# Minibinder design against a Bacillota VRR-NUC domain-containing protein

The target was a VRR-NUC domain-containing protein from Bacillota, possibly a single domain of it.

Target sequence: MAARSKKPKAATPKESEIRAQVKEFLQWQGWFVFYHLQGLGSYPGLPDMQAVKDGRTIYIEIKRPGGRQSPKQKKFQQDLEVAGGIYILARNIDILKSLI

Starting binder: MEEISQDIYDDLRSAKMIARFKGDTEAEDELARRVDAFSDLGPGIDLASLEAFRARLTASDRVMRYLPGIEPLFDEMEDLLAAQ

In silico complex, binder last:
Amino acid sequence: MAARSKKPKAATPKESEIRAQVKEFLQWQGWFVFYHLQGLGSYPGLPDMQAVKDGRTIYIEIKRPGGRQSPKQKKFQQDLEVAGGIYILARNIDILKSLI
Amino acid sequence: MEEISQDIYDDLRSAKMIARFKGDTEAEDELARRVDAFSDLGPGIDLASLEAFRARLTASDRVMRYLPGIEPLFDEMEDLLAAQ
């Protein structure tokens, strides 16, 4: 029964769903993953999560498609990258598959 | 338009960081140049400029290994620009 055709454009997932998928994907690959909470006293622009494996750390900012970084997030990313750190923006797990 | 452009830019920057993580210095350096080139196209990008950028990017297997999922974004952006 093909009463309704689906458009090629998929529904936009919620940010929370993307976050969970990314965390689960990295955990399956052996990463120690934890979320950062924003609040009084947190470092400005801190990304959503941090992942550690084999003594190496990456920082991951989750965005919905078309989502934008705040000025504080852009500044954090710039400072981190200048210091030699790894900052990744992820809309889904695809970009992270290259970590394997 | 602005949303898709942002997604492409973000993927290029993230691919650069993954190349850095993997120690792939040549891919990291090439991706850094692609990030700057994409940013230089600016808000008034036309279809021909986007297609030229895409062609140069996709001709490099070195960088494309870090960009799974980017071609549908180019497809969508090109469709939007062609509709103008």

All structures and binding effects were computed, and none was measured.

## Helix 1 and the target's Ile86–Leu89 strand

The first candidate combined D7N, D10S and R20K in the binder's helix 1 and ranked worse than the starting design, which remained the parent. Asn7 and Ser10 preserved the contacts of the aspartates they replaced. Lys20 still lay against target Ile86 but lacked the arginine's hydrogen bond to the Glu81 backbone, a possible contributor to the result.

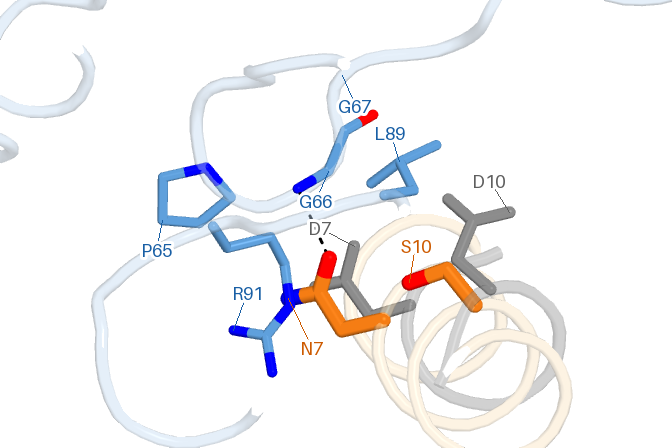
D7N and D10S near target Pro65, Gly66, Leu89 and Arg91, with old side chains in gray, new ones in orange and target residues in blue. Only one of the repeated predictions is pictured each time, with dashes for its possible hydrogen bonds; only those that persist from model to model count as bonds in the text.

R20N with F21L gave a large predicted loss. Asn20 traded its contacts with target Glu81 and Ile86 for a hydrogen bond to Arg56. Phe21 had occupied a largely hydrophobic pocket formed by target Trp31, Arg56, Ile58, Ile86 and Leu99, and the smaller leucine no longer reached Trp31. Either mutation could have been responsible.

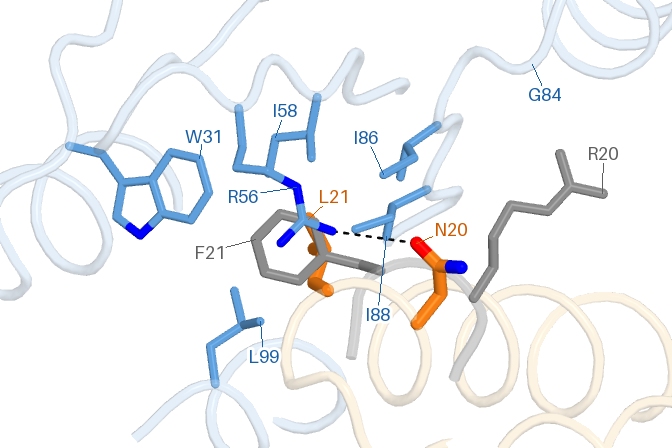
R20N and F21L beside target Trp31, Arg56, Ile58 and Ile86.

M17I with L73V was strongly disfavored by the calculation. Met17 had rested on target Glu81 and Tyr87, whereas isoleucine, shorter and branched near the backbone, only grazed that surface. In helix 5, Val73 lost the leucine's contact with target Arg91.

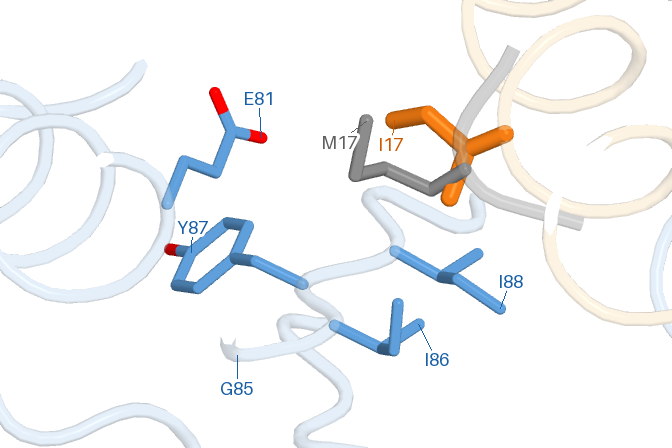
M17I beside target Glu81, Ile86 and Tyr87.

M17Q with V35I ranked better and became the parent. Gln17 kept the methionine's packing, extended it to target Ile86 and hydrogen-bonded to the Tyr87 backbone. An unbranched side chain with a polar tip plausibly suits this exposed strand backbone. Position 35, in helix 2, had no lasting target contact, although its contribution was not tested separately.

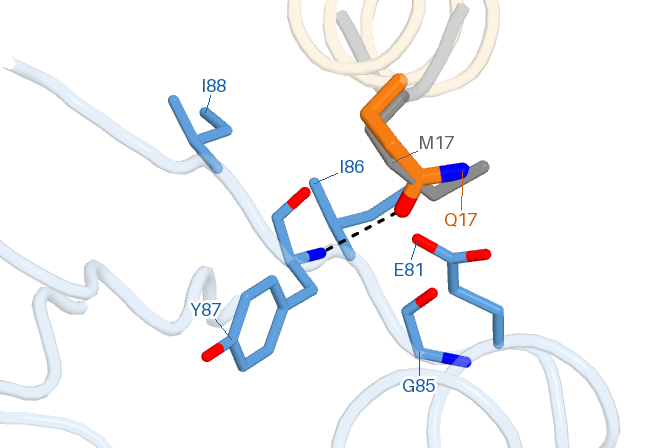
M17Q beside target Glu81, Ile86 and Tyr87.

## The two ends of helix 1

Predicted affinity was much lower with D10N, K22R and P68D, and the binder shifted on the target. Asn10 moved from target Leu89 to Gln69 and Gln77. Lys22 had hydrogen-bonded to the backbones of target Ser98 and Ile100, but arginine retained only the bond to Ser98. Asp68, in a binder loop, bonded to target Asn92 while sitting close to Asp94, where the like charges may have repelled.

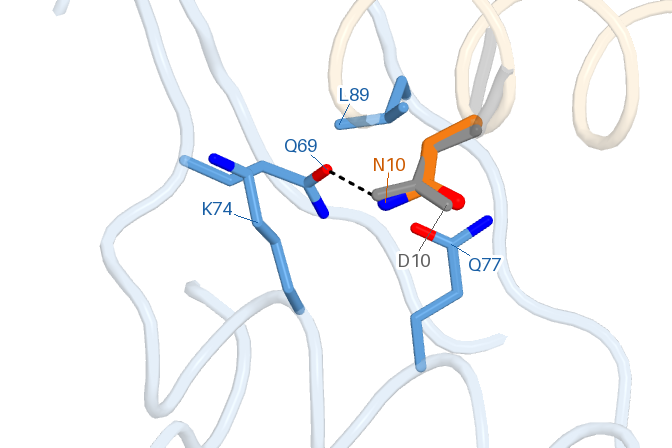
D10N with target Gln69, Gln77 and Leu89, the old binder laid onto the new pose.

F21Q alone ranked far worse. Of the pocket residues, glutamine touched only target Ile86, and the backbone hydrogen bond to Arg56 disappeared. This single mutation suggested that the pocket needs a large nonpolar occupant.

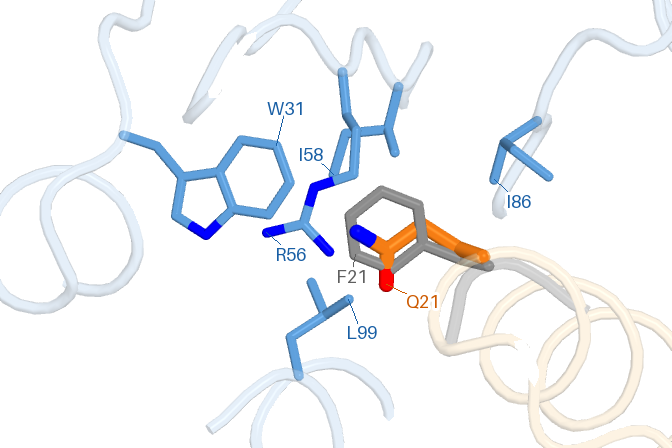
F21Q among target Trp31, Arg56, Ile58, Ile86 and Leu99.

K22F with D79W was predicted to be strongly deleterious. Phe22 lay against target Leu99 and Ile100, but its ring could not replace the lysine's hydrogen bonds. The binder shifted, and Asp7, near the other end of the helix, lost its bond to target Gly66. Position 79, in helix 5, stayed clear of the target.

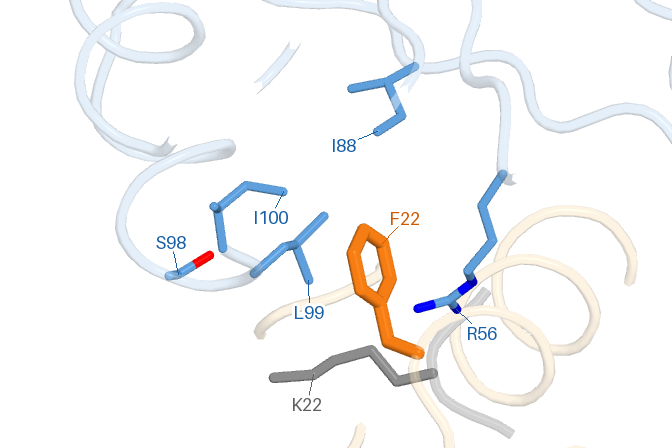
K22F near target Ser98, Leu99 and Ile100.

The single mutation D7E produced a predicted gain and was carried forward. Glu7 kept the hydrogen bond to the target's Gly66 backbone and the packing against Arg91, although the aspartate's salt bridge to Arg91 was gone. Binder Gln6 meanwhile gained a hydrogen bond and packing with target Arg68. The longer side chain may have let the helix settle more comfortably against this loop, but its own contacts did not explain the gain.

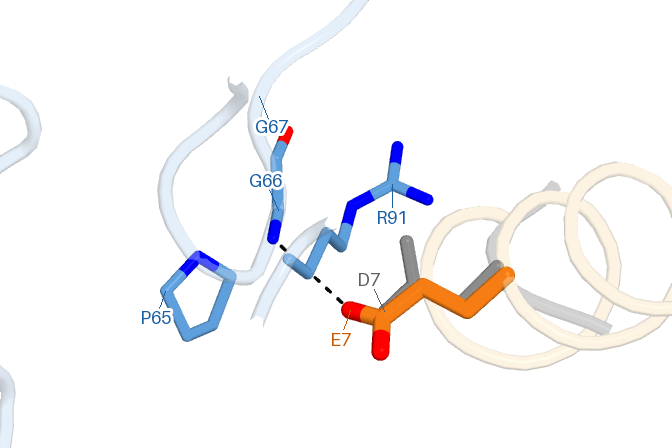
D7E near target Pro65, Gly66 and Arg91.

## Helix 1 and the target's C-terminal helix

D10E, I18K and K22E together ranked far worse, and no reliable binding pose emerged. In the parent, Asp10 had formed a salt bridge with target Arg91, and Ile18 had nestled among Ile88, Ile95, Ser98 and Leu99. Lys18 would put a charge in that mostly nonpolar patch, while Glu22 could not donate the lysine's hydrogen bonds. Both were plausible causes, but neither was isolated.

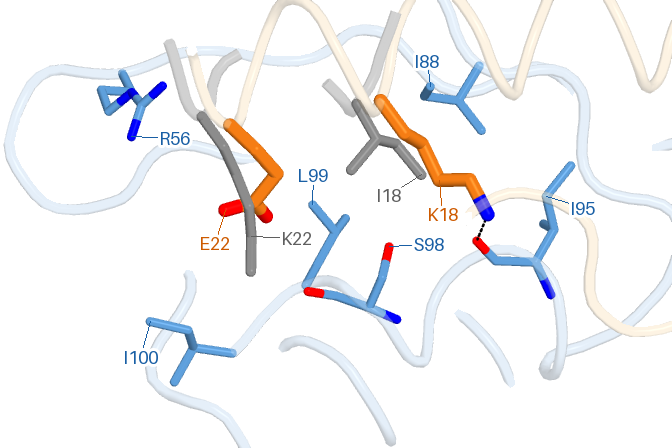
I18K and K22E near target Ile88, Ile95, Ser98, Leu99 and Ile100.

The calculation favored D11F with E26A and R54V, and this candidate became the parent. Asp11 had only brushed target Ile95, whereas Phe11 packed against both Asp94 and Ile95. Binder Pro68 also settled onto target Lys97 and Ser98. Covering Ile95 with a ring, while removing an acid near Asp94, was a reasonable explanation. Positions 26 and 54, in helices 2 and 3, lay off the interface but may have contributed indirectly.

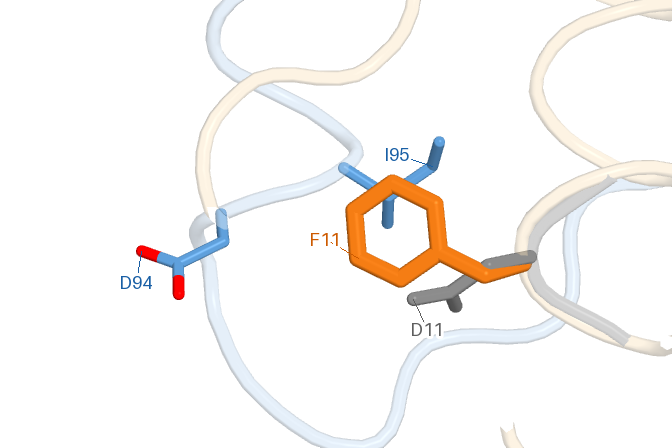
D11F beside target Asp94 and Ile95.

## The Gly66 loop, the Trp31 pocket and the interface rim

E7L with F21D led to a large predicted loss, with no dependable pose. Leucine's side chain could not make Glu7's hydrogen bond to target Gly66. Aspartate would bring a small, charged group into the pocket that Phe21 had filled, where even neutral glutamine had fared poorly.

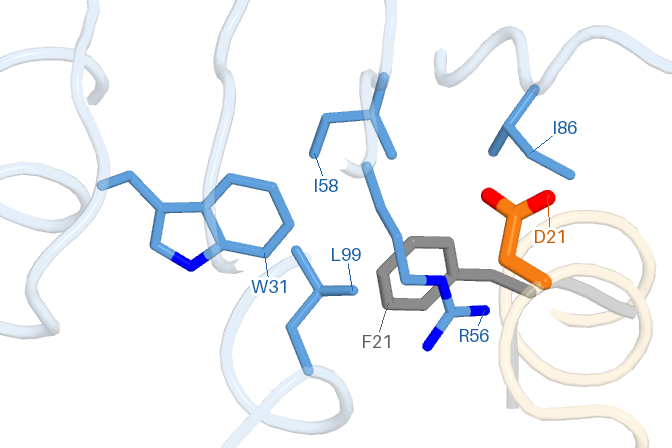
F21D with target Trp31, Arg56, Ile58, Ile86 and Leu99, the variant laid onto the parent's pose.

With E7G alone, predicted affinity was much lower. Glycine lost the bond to target Gly66 and scarcely reached Arg91. Further along the helix, Phe11 came away from target Asp94, and Ser14 from Ile88 and Ile95. Glu7 therefore appeared to help seat the helix, although glycine's low helix propensity may also have mattered.

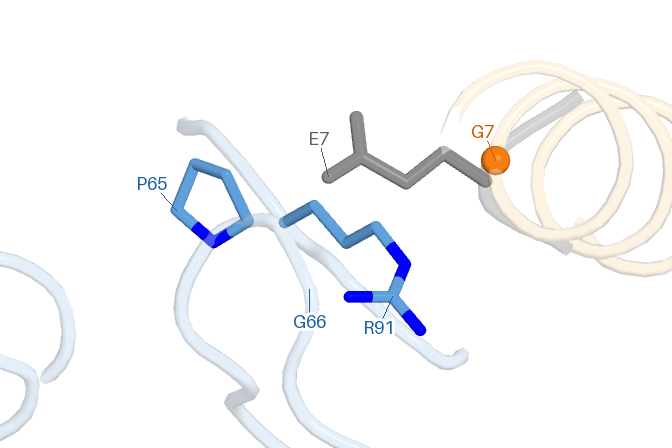
E7G near target Pro65, Gly66 and Arg91.

F11H with A15V was disfavored. The smaller, more polar His11 held on to target Ile95 but not Asp94. Val15 packed on Ile95, which alanine had hardly touched, while neighboring Ser14 lost its contact with that residue. Weaker coverage at position 11 and crowding at position 15 were both possible explanations.

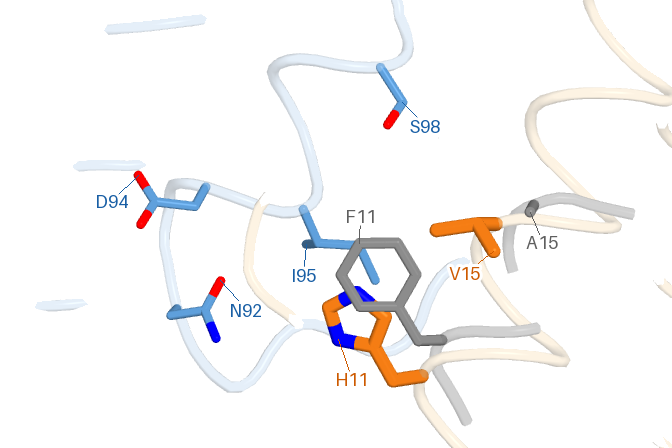
F11H and A15V near target Asp94, Ile95 and Ser98.

R65K, in helix 4, was predicted to be neutral and was not kept. Arginine and lysine both just skimmed target Ser98, so this conservative exchange at the rim had little to disturb.

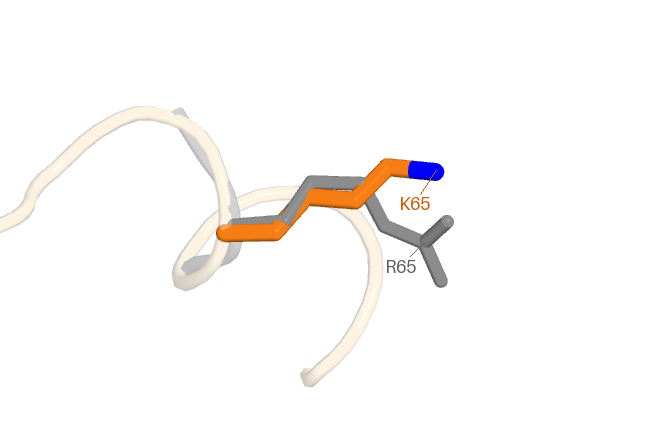
R65K, with no target residue close enough to be drawn.

The candidate carrying E7K, D10E and F21Q ranked far worse and could not be placed on the target with confidence. Lys7 reversed the charge beside target Arg91, and Glu10 lengthened that arginine's salt-bridge partner. F21Q had already caused a large predicted loss alone, so the result said little about the other two mutations.

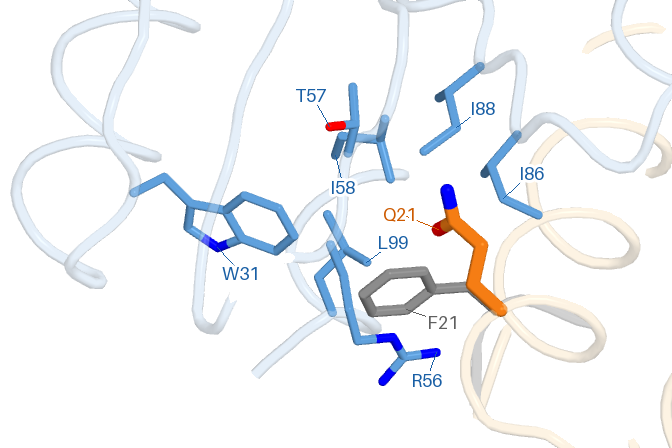
F21Q with target Trp31, Arg56, Ile58, Ile86 and Leu99, the variant laid onto the parent's pose.

E3H with F21I was predicted to be highly deleterious. His3 gave up the glutamate's packing on target Gly66. Ile21 touched most of the pocket but, like leucine earlier, missed Trp31, and it also lost the backbone hydrogen bond to Arg56. This hinted that hydrophobicity without the ring's reach was insufficient, though neither aliphatic residue was tested alone.

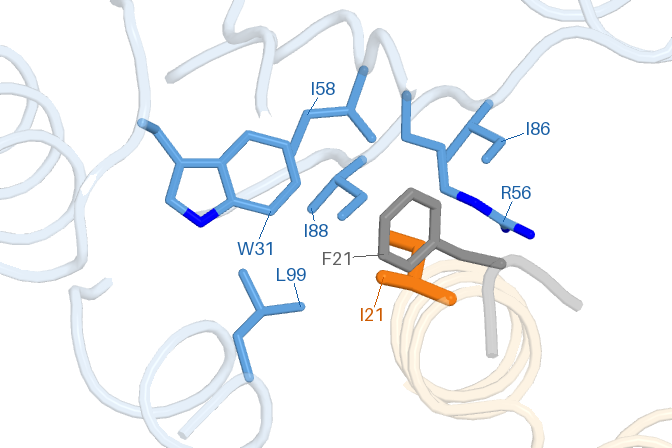
F21I among target Trp31, Arg56, Ile58, Ile86 and Leu99.

## The complete interface

The best design carried D7E, D11F, M17Q, E26A, V35I and R54V. It ranked far better than the starting binder, and its interface was predicted with confidence.

Final binder: MEEISQEIYDFLRSAKQIARFKGDTAAEDELARRIDAFSDLGPGIDLASLEAFVARLTASDRVMRYLPGIEPLFDEMEDLLAAQ

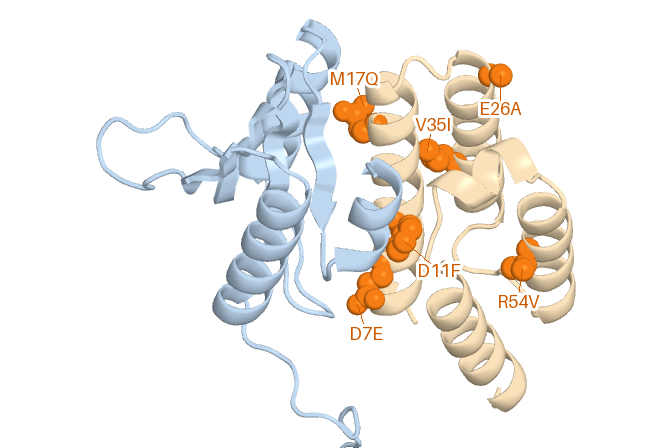
The final complex, with the target in pale blue, the binder in pale orange and side chains that differ from the start as orange spheres.

## What the target wants from a binder

The predictions favored an interface carried almost entirely by helix 1, with a hydrophobic center and polar anchors. Single mutations gave the clearest evidence at two binder positions. Position 21 needed a large nonpolar side chain, with phenylalanine the only residue tried that was seen to reach target Trp31. Position 7 did best with glutamate, bonded to the target's Gly66 backbone and lying against Arg91.

Evidence from combined mutations supported a nonpolar Ile18 against target Ile88, Ile95 and Leu99, an aromatic Phe11 over Asp94 and Ile95, and an unbranched, polar Gln17 at the Tyr87 backbone. It also favored keeping the hydrogen-bond donors Arg20 and Lys22, which met the backbone at target Glu81 and at Ser98 and Ile100, respectively. The final model further included a bond from binder Ser14 to the target's Leu89 backbone, and salt bridges from binder Glu2, Asp10 and Arg13 to target Arg68, Arg91 and Glu81, in that order.

The calculation most clearly disfavored glutamine at position 21 and glycine at position 7. Other smaller residues at 21, a charge at 18, isoleucine at 17, replacement of Lys22 and an acid at 68 near target Asp94 all appeared only alongside other mutations in candidates that ranked far worse, making them more tentative things to avoid.